# A minibinder against a PTS EIIA type-2 domain

The surface this binder covers has a polar side and a greasy side. On the first, an arginine, a lysine and an aspartate lie near an exposed tyrosine. On the second, a helix and neighboring parts of the chain present leucine, valine and methionine side chains. The target is a PTS EIIA type-2 domain-containing protein from Lactobacillales, and the binder is a helical miniprotein of 90 residues.

Target sequence: MYNNMVIPDLVNIHLDGKNQKELFQNVGEDLYRKNYVTEGYLEGIIDREAKYPTGLATQSLNIALPHSDPEYIKEPFIYIARNNRPIQMLQMGDNTELECNYFFFLGIKEPNKQVGLLSKLMELFMNENFIKSLKSIDDEKDMYELIKTNI

Starting binder: SREREIVRQAVEEFEEHGDIITGPLALYLLANDREAVRELVREALEYYRENPDPDLKEQLEAFREVAKKVISDEEYREIYREVLGEDPDQ

Structure prediction before any mutation:
């Protein structure tokens, strides 16, 4: 179970970044301030996303999973973010353009122990009831509870 | 093929960063195309056959969990036997 990676203070569903860089900056600064990441984390996720895009189109919304190399992670986490405006991302595998409002920033510190996390997230993203619940929530505590209980 | 290109990208990420995060997530893109998922699985296992690595083998178990949401686990095991000549659970 990965529910210990879901942290109440790492949910922000009212972000308003104008583009990918601003969104990543807002989340990266928050994670750094809260001592979950080292100084190099922000550049790490920018560089990795540029080379290995993480966007995913589902039936009803688009999600991205920005993450860095483990060296930048102090404590494992899932930072749950929703941006008020769509952010242009690229879809993994084929680099097609897509617009995302939902982001799960992943703090993967021990990849071999946390490889099951991605499998679990894929299960959730394929689950229509989960996606419907995700879209319906506008309170950060309720969002935390949804993810905590499903992960 | 498209599936081969997806595997190639996942291989580059694994070689550079030591994980296959893009590989398992790519299966999500193909969730409604059983033949594409079967081909993706085959391409990934053929890469492993030619480049065995214990860390990659462990990450392929997570890959298997995603793949079985689209194809049955028995289909995965069949492909595994065809490519590697052994049962994945041994």
């Amino acid at each position: 179970m990965y529910n210990n990676m879901v942290i109440p203070d790492l949910v922000n569903i009212h972000l308003d970044g104008k583009n990918q860089k601003e969104l990543f900056q807002n989340v990266g600064e928050d994670l750094y301030r809260k001592n979950y990441v080292t100084e190099g984390y922000l550049e790490g996720i920018i560089d990795r996303e540029a080379k290995y895009p993480t966007g995913l189109a589902t039936q009803s919304l688009n999600i991205a999973l920005p993450h860095s190399d483990p060296e930048y992670i102090k404590e494992p986490f899932i930072y749950i973010a929703r941006n008020n405006r769509p952010i242009q991302m690229l879809q993994m595998g084929d680099n097609t353009e897509l617009e995302c409002n939902y982001f799960f920033f992943l703090g993967i510190k021990e990849p071999n122990k946390q490889v099951g996390l991605l499998s679990k997230l894929m299960e959730l993203f394929m689950n229509e009831n989960f996606i419907k619940s995700l879209k319906s929530i506008d309170d950060e505590k309720d969002m935390y509870e949804l993810i905590k209980t499903n992960i | 093929s498209r599936e081969r290109e997806i595997v190639r990208q996942a291989v580059e990420e694994f070689e550079e960063h030591g994980d296959i995060i893009t590989g398992p997530l790519a299966l999500y893109l193909l969730a409604n195309d059983r033949e594409a998922v079967r081909e993706l699985v085959r391409e990934a296992l053929e890469y492993y056959r030619e480049n065995p690595d214990p860390d990659l083998k462990e990450q392929l178990e997570a890959f298997r969990e995603v793949a079985k949401k689209v194809i049955s686990d028995e289909e995965y095991r069949e492909i595994y036997r065809e490519v590697l000549g052994e049962d994945p659970d041994q």

At the start, binder helix 1 runs past target R48, K51, Y52 and D69. Helix 2 meets hydrophobic target residues, among them M92, I108 and M122, while helix 4 follows the target from N112 to E123.

All structures and outcomes here are computed predictions, not measurements. Each trial makes one or two swaps in the parent, meaning the best design so far, and is judged against it. Swaps always refer to binder residues.

## Trial 1: Q9S and E65T

Binder Q9, in helix 1, rests against target Y52, while E65, in helix 4, has no lasting contact with the target. Our calculations indicate that Q9S with E65T strongly disfavors complex formation. The variant cannot be placed reliably on the target, so there are no new contacts to interpret. Serine may be too short to reach the tyrosine, but either swap could be responsible. The starting design remains the parent.

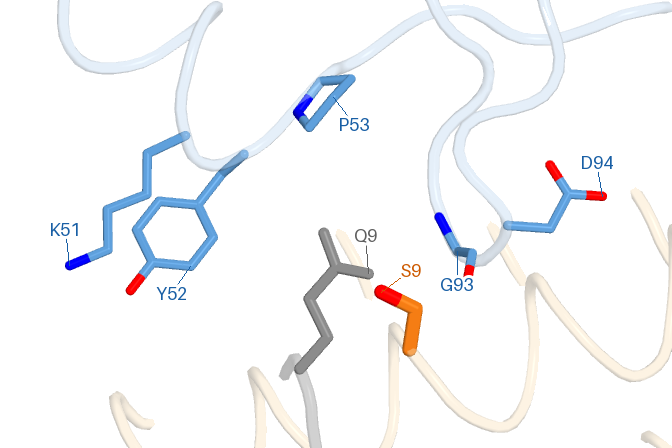
Q9S, with the variant laid onto the parent's pose, shows the old side chain in gray, the new one in orange and target K51, Y52, P53, G93 and D94 in blue. The close-ups each come from a single predicted structure, whose polar contacts are dashed; some don't hold up in repeat predictions, and the text doesn't count them.

## Trial 2: Q9R and D19A

Q9R replaces the same glutamine beside target Y52, and D19A replaces a loop aspartate that forms a salt bridge with target R48. After these swaps, the binder is predicted to bind more loosely. R9 hydrogen-bonds to the backbone of target K51, but A19 finds no partner, and binder E12 loses its packing and backbone hydrogen bond with target Y52. Removing an acid and adding a base plausibly suits this positive patch poorly, though the effects cannot be separated. Neither swap is kept.

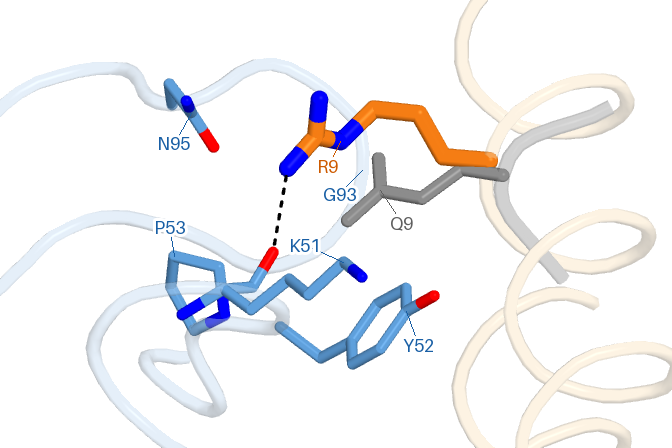
Q9R is shown with target K51, Y52, P53, G93 and N95.

## Trial 3: P24V

Binder P24 lies in helix 2 and makes no consistent contact with the target. On this prediction, P24V would make binding stronger. The valine settles against target V115 and L118, although binder V66 eases away from target S119. The gain probably comes from covering hydrophobic surface that proline leaves unused. Restoring a backbone NH, which proline lacks, may also help the helix. This variant becomes the parent.

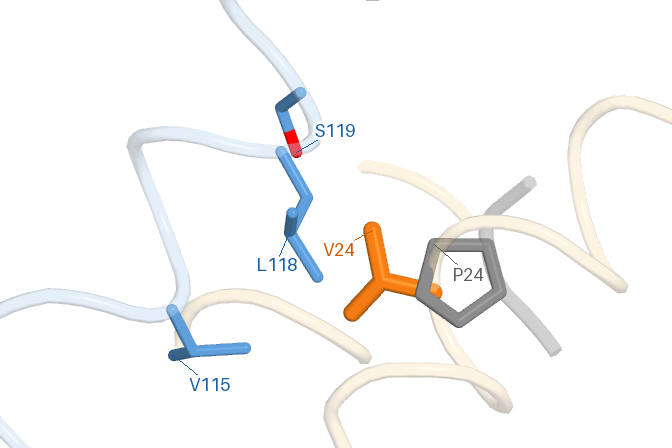
P24V is shown with target V115, L118 and S119.

## Trial 4: E13R and D55L

Binder E13, in helix 1, lies against target R48 and Y52 and forms a salt bridge with the arginine. D55, in helix 4, only grazes target N112. When E13R and D55L are introduced into the parent, predicted binding is greatly weakened.

R13 pairs with target D69 but brings its positive charge close to target R48, and L55 leans on target N112. Binder T22 gains a hydrogen bond to target R48, while binder Q9 loses one to target G93 and binder E16 no longer nestles against target K51 and Y52. Charge repulsion is a likely cause, although D55L may contribute. Both swaps are dropped.

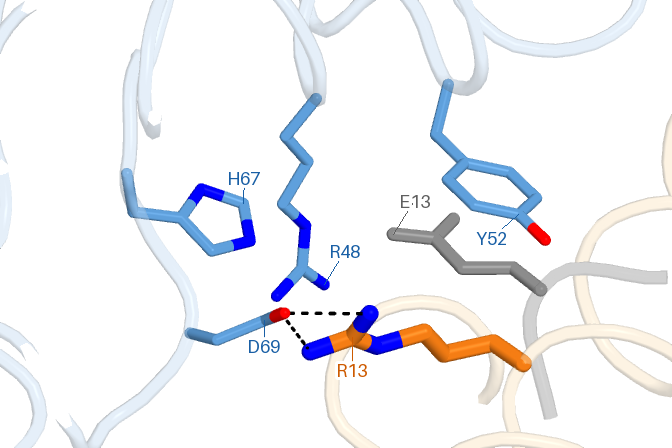
E13R is shown with target R48, Y52, H67 and D69.

## Trial 5: E15K and V66A

Binder E15, in helix 1, has no regular partner on the target, and V66, in helix 4, just brushes target S119. Our calculations indicate that E15K with V66A is roughly neutral toward complex formation. K15 stays free of the target, and A66 remains at the fringe of the same serine. Positions so loosely involved appear to tolerate a reversed charge or a smaller side chain. The parent is unchanged.

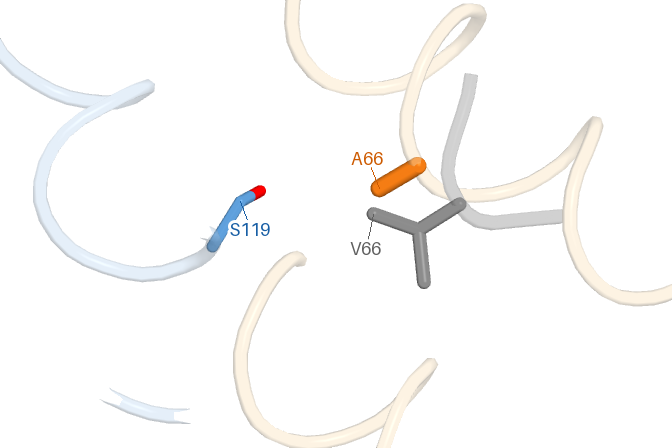
V66A is shown with target S119.

## Trial 6: H17N

Binder H17, in helix 1, fits against target R48, Y52 and D69 and hydrogen-bonds to the aspartate. After H17N, the binder is expected to bind more loosely. Asparagine preserves that hydrogen bond and the contact with target R48, but gives up the packing against Y52 and D69. Binder Q59 also loses touch with target P111. The broad face of the histidine ring seems to supply something that the hydrogen bond alone does not. The parent keeps H17.

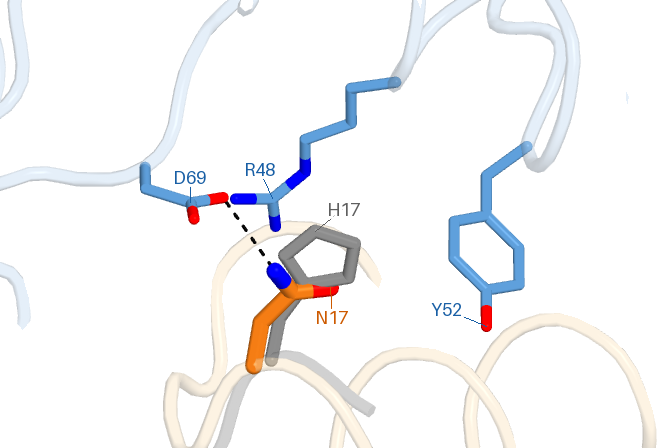
H17N is shown with target R48, Y52 and D69.

## Trial 7: T22D and Q59M

Binder T22, in helix 2, touches target M92, and Q59, in helix 4, lies across target P111 and N112. On this prediction, T22D with Q59M would make binding weaker. D22 trades the methionine contact for a hydrogen bond to target H67, while M59 keeps the glutamine's neighbors and adds target V115. The cost of drawing a carboxylate out of water beside a hydrophobic patch may outweigh these additions, but neither swap is tested alone. The pair is set aside.

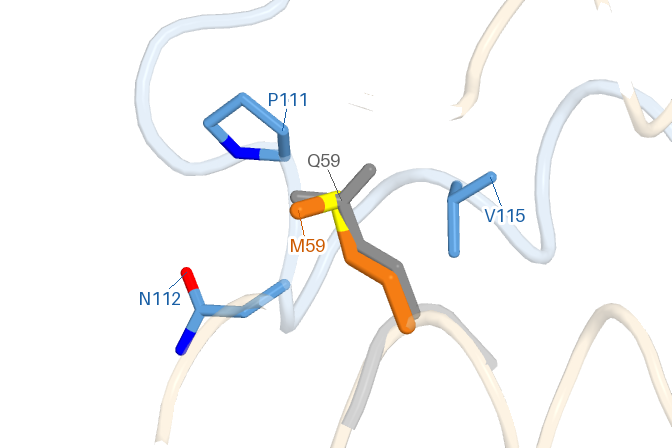
Q59M is shown with target P111, N112 and V115.

## Trial 8: L29T and D55P

Binder L29, in helix 2, presses against target M92, and D55 has only a glancing contact with target N112. When L29T and D55P enter the parent, modelled binding is weakened. The shorter T29 scarcely reaches target L56 and M92, while P55 sits more closely against target N112. Binder Y28 loses its hydrogen bond and packing with target E123. Poorer hydrophobic cover of the methionine is a reasonable explanation, though proline could also alter helix 4. Neither swap is retained.

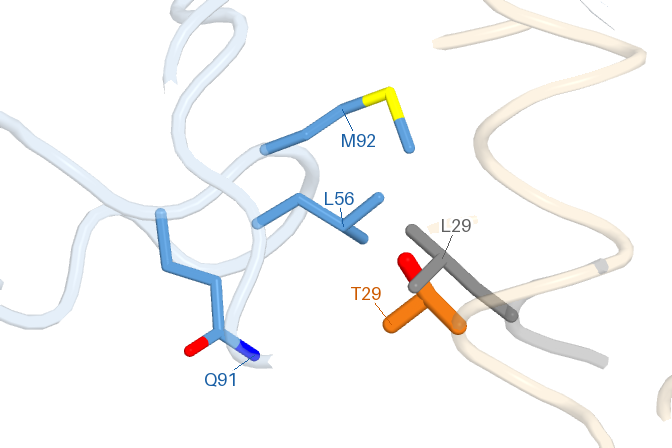
L29T is shown with target L56, Q91 and M92.

## Trial 9: A62Q

Binder A62, in helix 4, makes faint contact with target V115 and G116. Our calculations indicate that A62Q is about neutral toward complex formation. The glutamine lies against target V115 and hydrogen-bonds to the target backbone at N112 and G116. These bonds may do little more than repay those the amide gives up with water. The parent stays as it is.

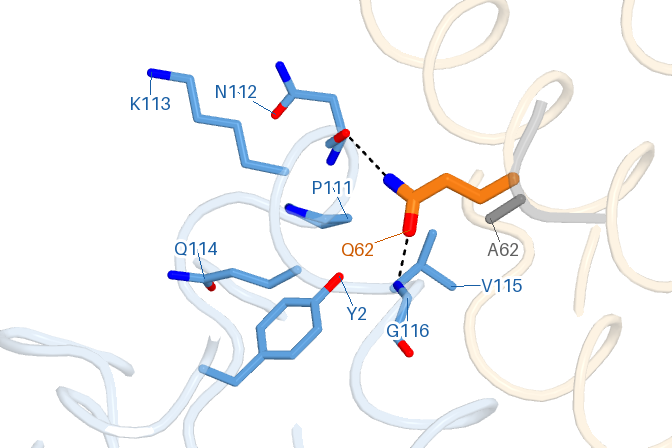
A62Q is shown with target Y2 and the target stretch from P111 to G116.

## Trial 10: E16R

Binder E16, in helix 1, lies along target K51 and Y52, forming a salt bridge with the lysine and a hydrogen bond with the tyrosine. After E16R, the binder is predicted to bind far more loosely. Arginine still touches and hydrogen-bonds to target Y52, but no longer engages K51. Farther away, binder A62 gains contact with target V115, and binder Y28 loses its hold on target E123. The simplest reading is that the lysine needs an opposite charge across from it. The swap is discarded.

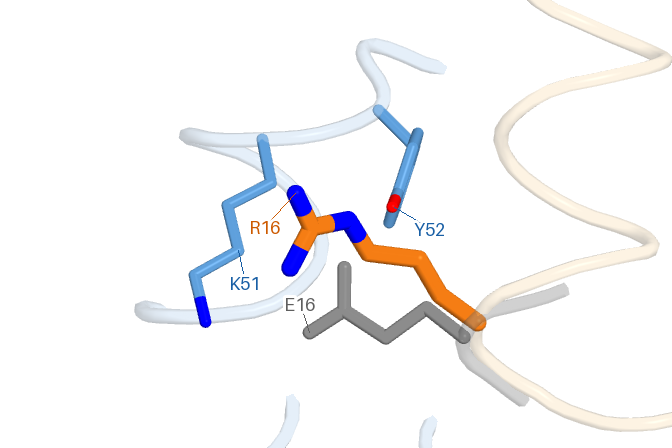
E16R is shown with target K51 and Y52.

## Trial 11: E16M

E16M puts an uncharged side chain in place of the same glutamate, the partner of target K51 and Y52. On this prediction, the swap would make binding weaker. Methionine retains only the packing against target Y52. The loss is smaller than with arginine, as would be expected if removing the polar interactions carries one cost and adding positive charge near a lysine carries another. The parent keeps E16.

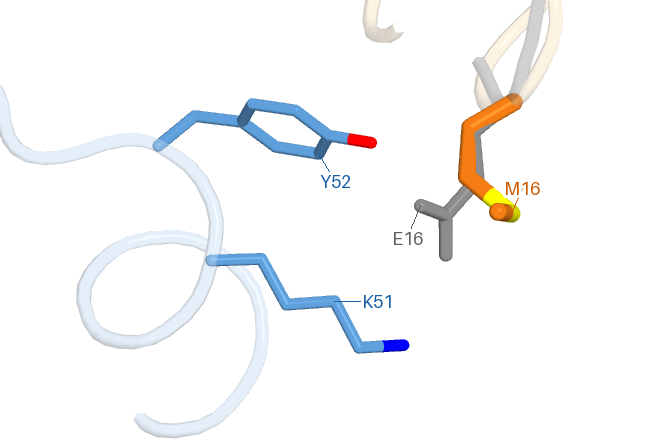
E16M is shown with target K51 and Y52.

## Trial 12: I20L and L25I

Binder I20, in the loop before helix 2, skims target V115. L25, within that helix, sits among target L65, M92, L118 and M122. When I20L and L25I are introduced into the parent, predicted binding is improved.

L20 still only skims the valine, and I25 keeps target M92, L118 and M122 while losing L65. The contacts do not explain the gain. Both swaps preserve size and hydrophobicity but move a branch point, so a subtle change in fit is possible. The two are carried forward together.

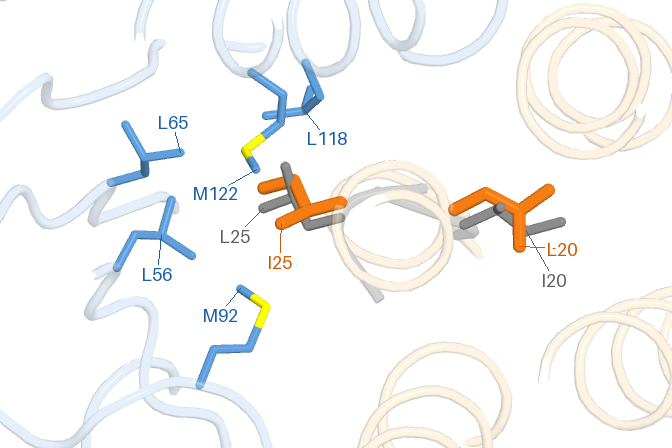
L25I, made together with I20L, is shown with target L56, L65, M92, L118 and M122.

## Trial 13: H17Y

In the new parent, binder H17 rests against target R48 and Y52 and hydrogen-bonds to target D69. Our calculations indicate that H17Y is essentially neutral toward complex formation. Y17 keeps the packing but loses the hydrogen bond. Elsewhere, binder R2 gains a hydrogen bond to target Q91, binder Q9 meets target Y52, and binder D19 exchanges a close approach to the like-charged target D69 for contact with P111.

Set beside H17N, this suggests that a ring at position 17 matters more than its hydrogen bond, although the other shifts may compensate. The swap is not adopted.

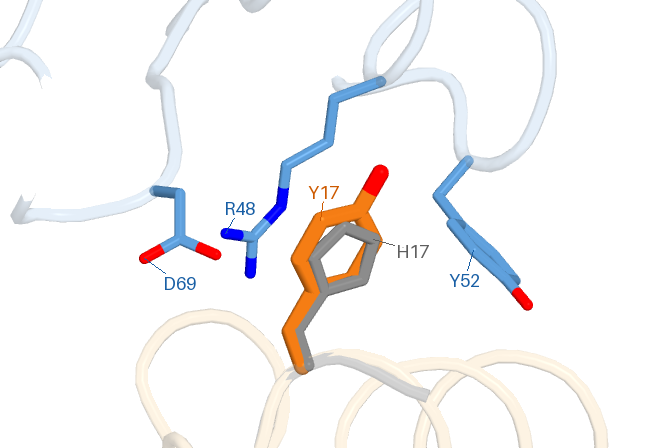
H17Y is shown with target R48, Y52 and D69.

## Trial 14: E12F and V24L

Binder E12, in helix 1, makes a backbone hydrogen bond to target Y52, and V24 now sits against target L118 and S119. After E12F and V24L, the binder is expected to bind much more loosely. F12 lies against target Y52 without the hydrogen bond, and L24 adds target V115 to the valine's neighbors. The contacts alone hardly account for so large a loss. Either bulkier side chain might push its helix out of position. Both swaps are rejected.

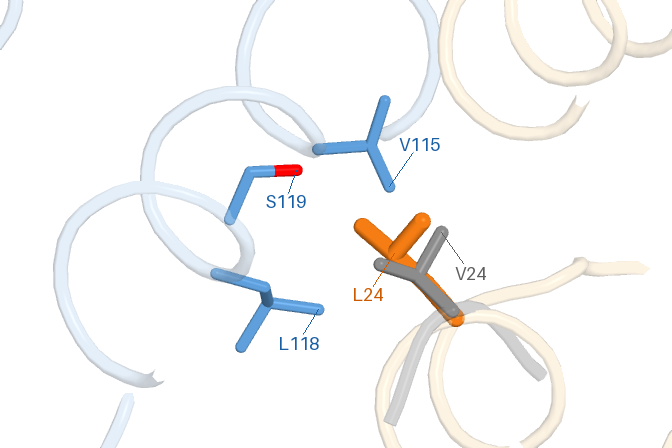
V24L is shown with target V115, L118 and S119.

## Trial 15: E13I and E16D

Binder E13 and E16 form salt bridges with target R48 and K51, respectively, and both touch target Y52. On this prediction, E13I with E16D would make binding much weaker.

I13 keeps the tyrosine contact but cannot pair with the arginine. D16 retains its salt bridge and its interactions with target Y52, but no longer lies along the lysine. Binder E12 loses its backbone hydrogen bond, while binder Q9 and V24 gain contact with target Y52 and V115, respectively. As in trial 4, losing the acid at position 13 is a likely cause, though the shorter reach of D16 may share the blame. The parent stands.

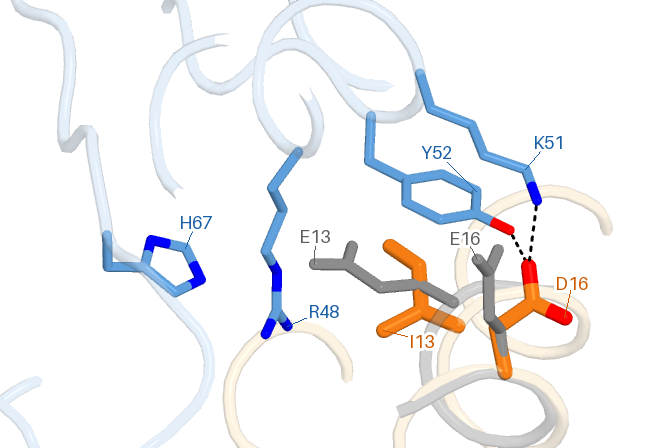
E16D and E13I are shown with target R48, K51, Y52 and H67.

## Trial 16: I21L and A62Q

Binder I21, in helix 2, contacts target H67, I108 and L118, while A62 lightly brushes target V115 and G116. When I21L and A62Q are introduced into the parent, computed binding is improved.

L21 leaves target H67 for V115 while keeping I108 and L118, and binder V24 shifts from target L118 to V115. Q62 covers target V115 and G116 and hydrogen-bonds to S119. Because A62Q alone is neutral in trial 9, the more hydrophobic setting of L21 is an attractive explanation. However, the parent and the glutamine's hydrogen bonding both differ here, so the credit stays with the pair. Both swaps are kept.

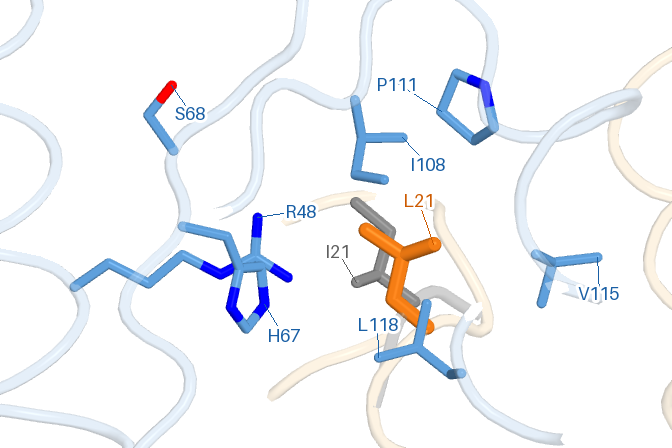
I21L is shown with nearby target residues, including H67, I108, V115 and L118.

## The resulting design

The best design is that of trial 16, which carries I20L, I21L, P24V, L25I and A62Q. It is predicted to bind far better than the starting design, and its interface is modelled with confidence.

Final binder: SREREIVRQAVEEFEEHGDLLTGVIALYLLANDREAVRELVREALEYYRENPDPDLKEQLEQFREVAKKVISDEEYREIYREVLGEDPDQ

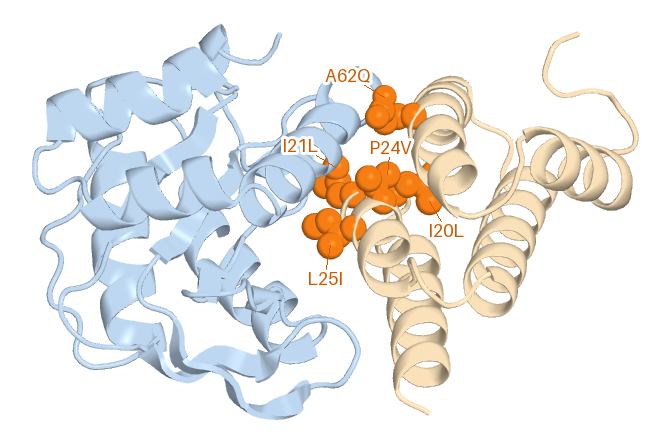
The whole final complex is shown with the target in pale blue, the binder in pale orange and the side chains that differ from the start as orange spheres.

## What this target wants from a binder

On the polar side, the predictions favor glutamates at binder positions 13 and 16, paired with target R48 and K51 and resting against Y52. The evidence is firmest at position 16, which is varied alone. Support for E13, and for binder D19 as another partner of target R48, comes from paired swaps. Position 17 does better with a ring, histidine or tyrosine, than with asparagine.

On the greasy side, they favor closely fitted aliphatic side chains in helix 2: leucine at 21, valine at 24, isoleucine at 25 and leucine at 29, together covering target M92, I108, V115, L118 and M122. Only the valine's benefit is isolated. Binder positions 15 and 66 appear tolerant, and position 62 accepts alanine or glutamine.

The predictions disfavor removing the acids that face target R48 and K51, especially in exchange for arginine. Less certainly, since the swaps come in pairs, they argue against serine or arginine at binder position 9, an acid at 22, a small polar residue at 29 and added bulk at 12 or 24. The designs they favor preserve the charge pairing of helix 1 while refining the hydrophobic fit of helix 2.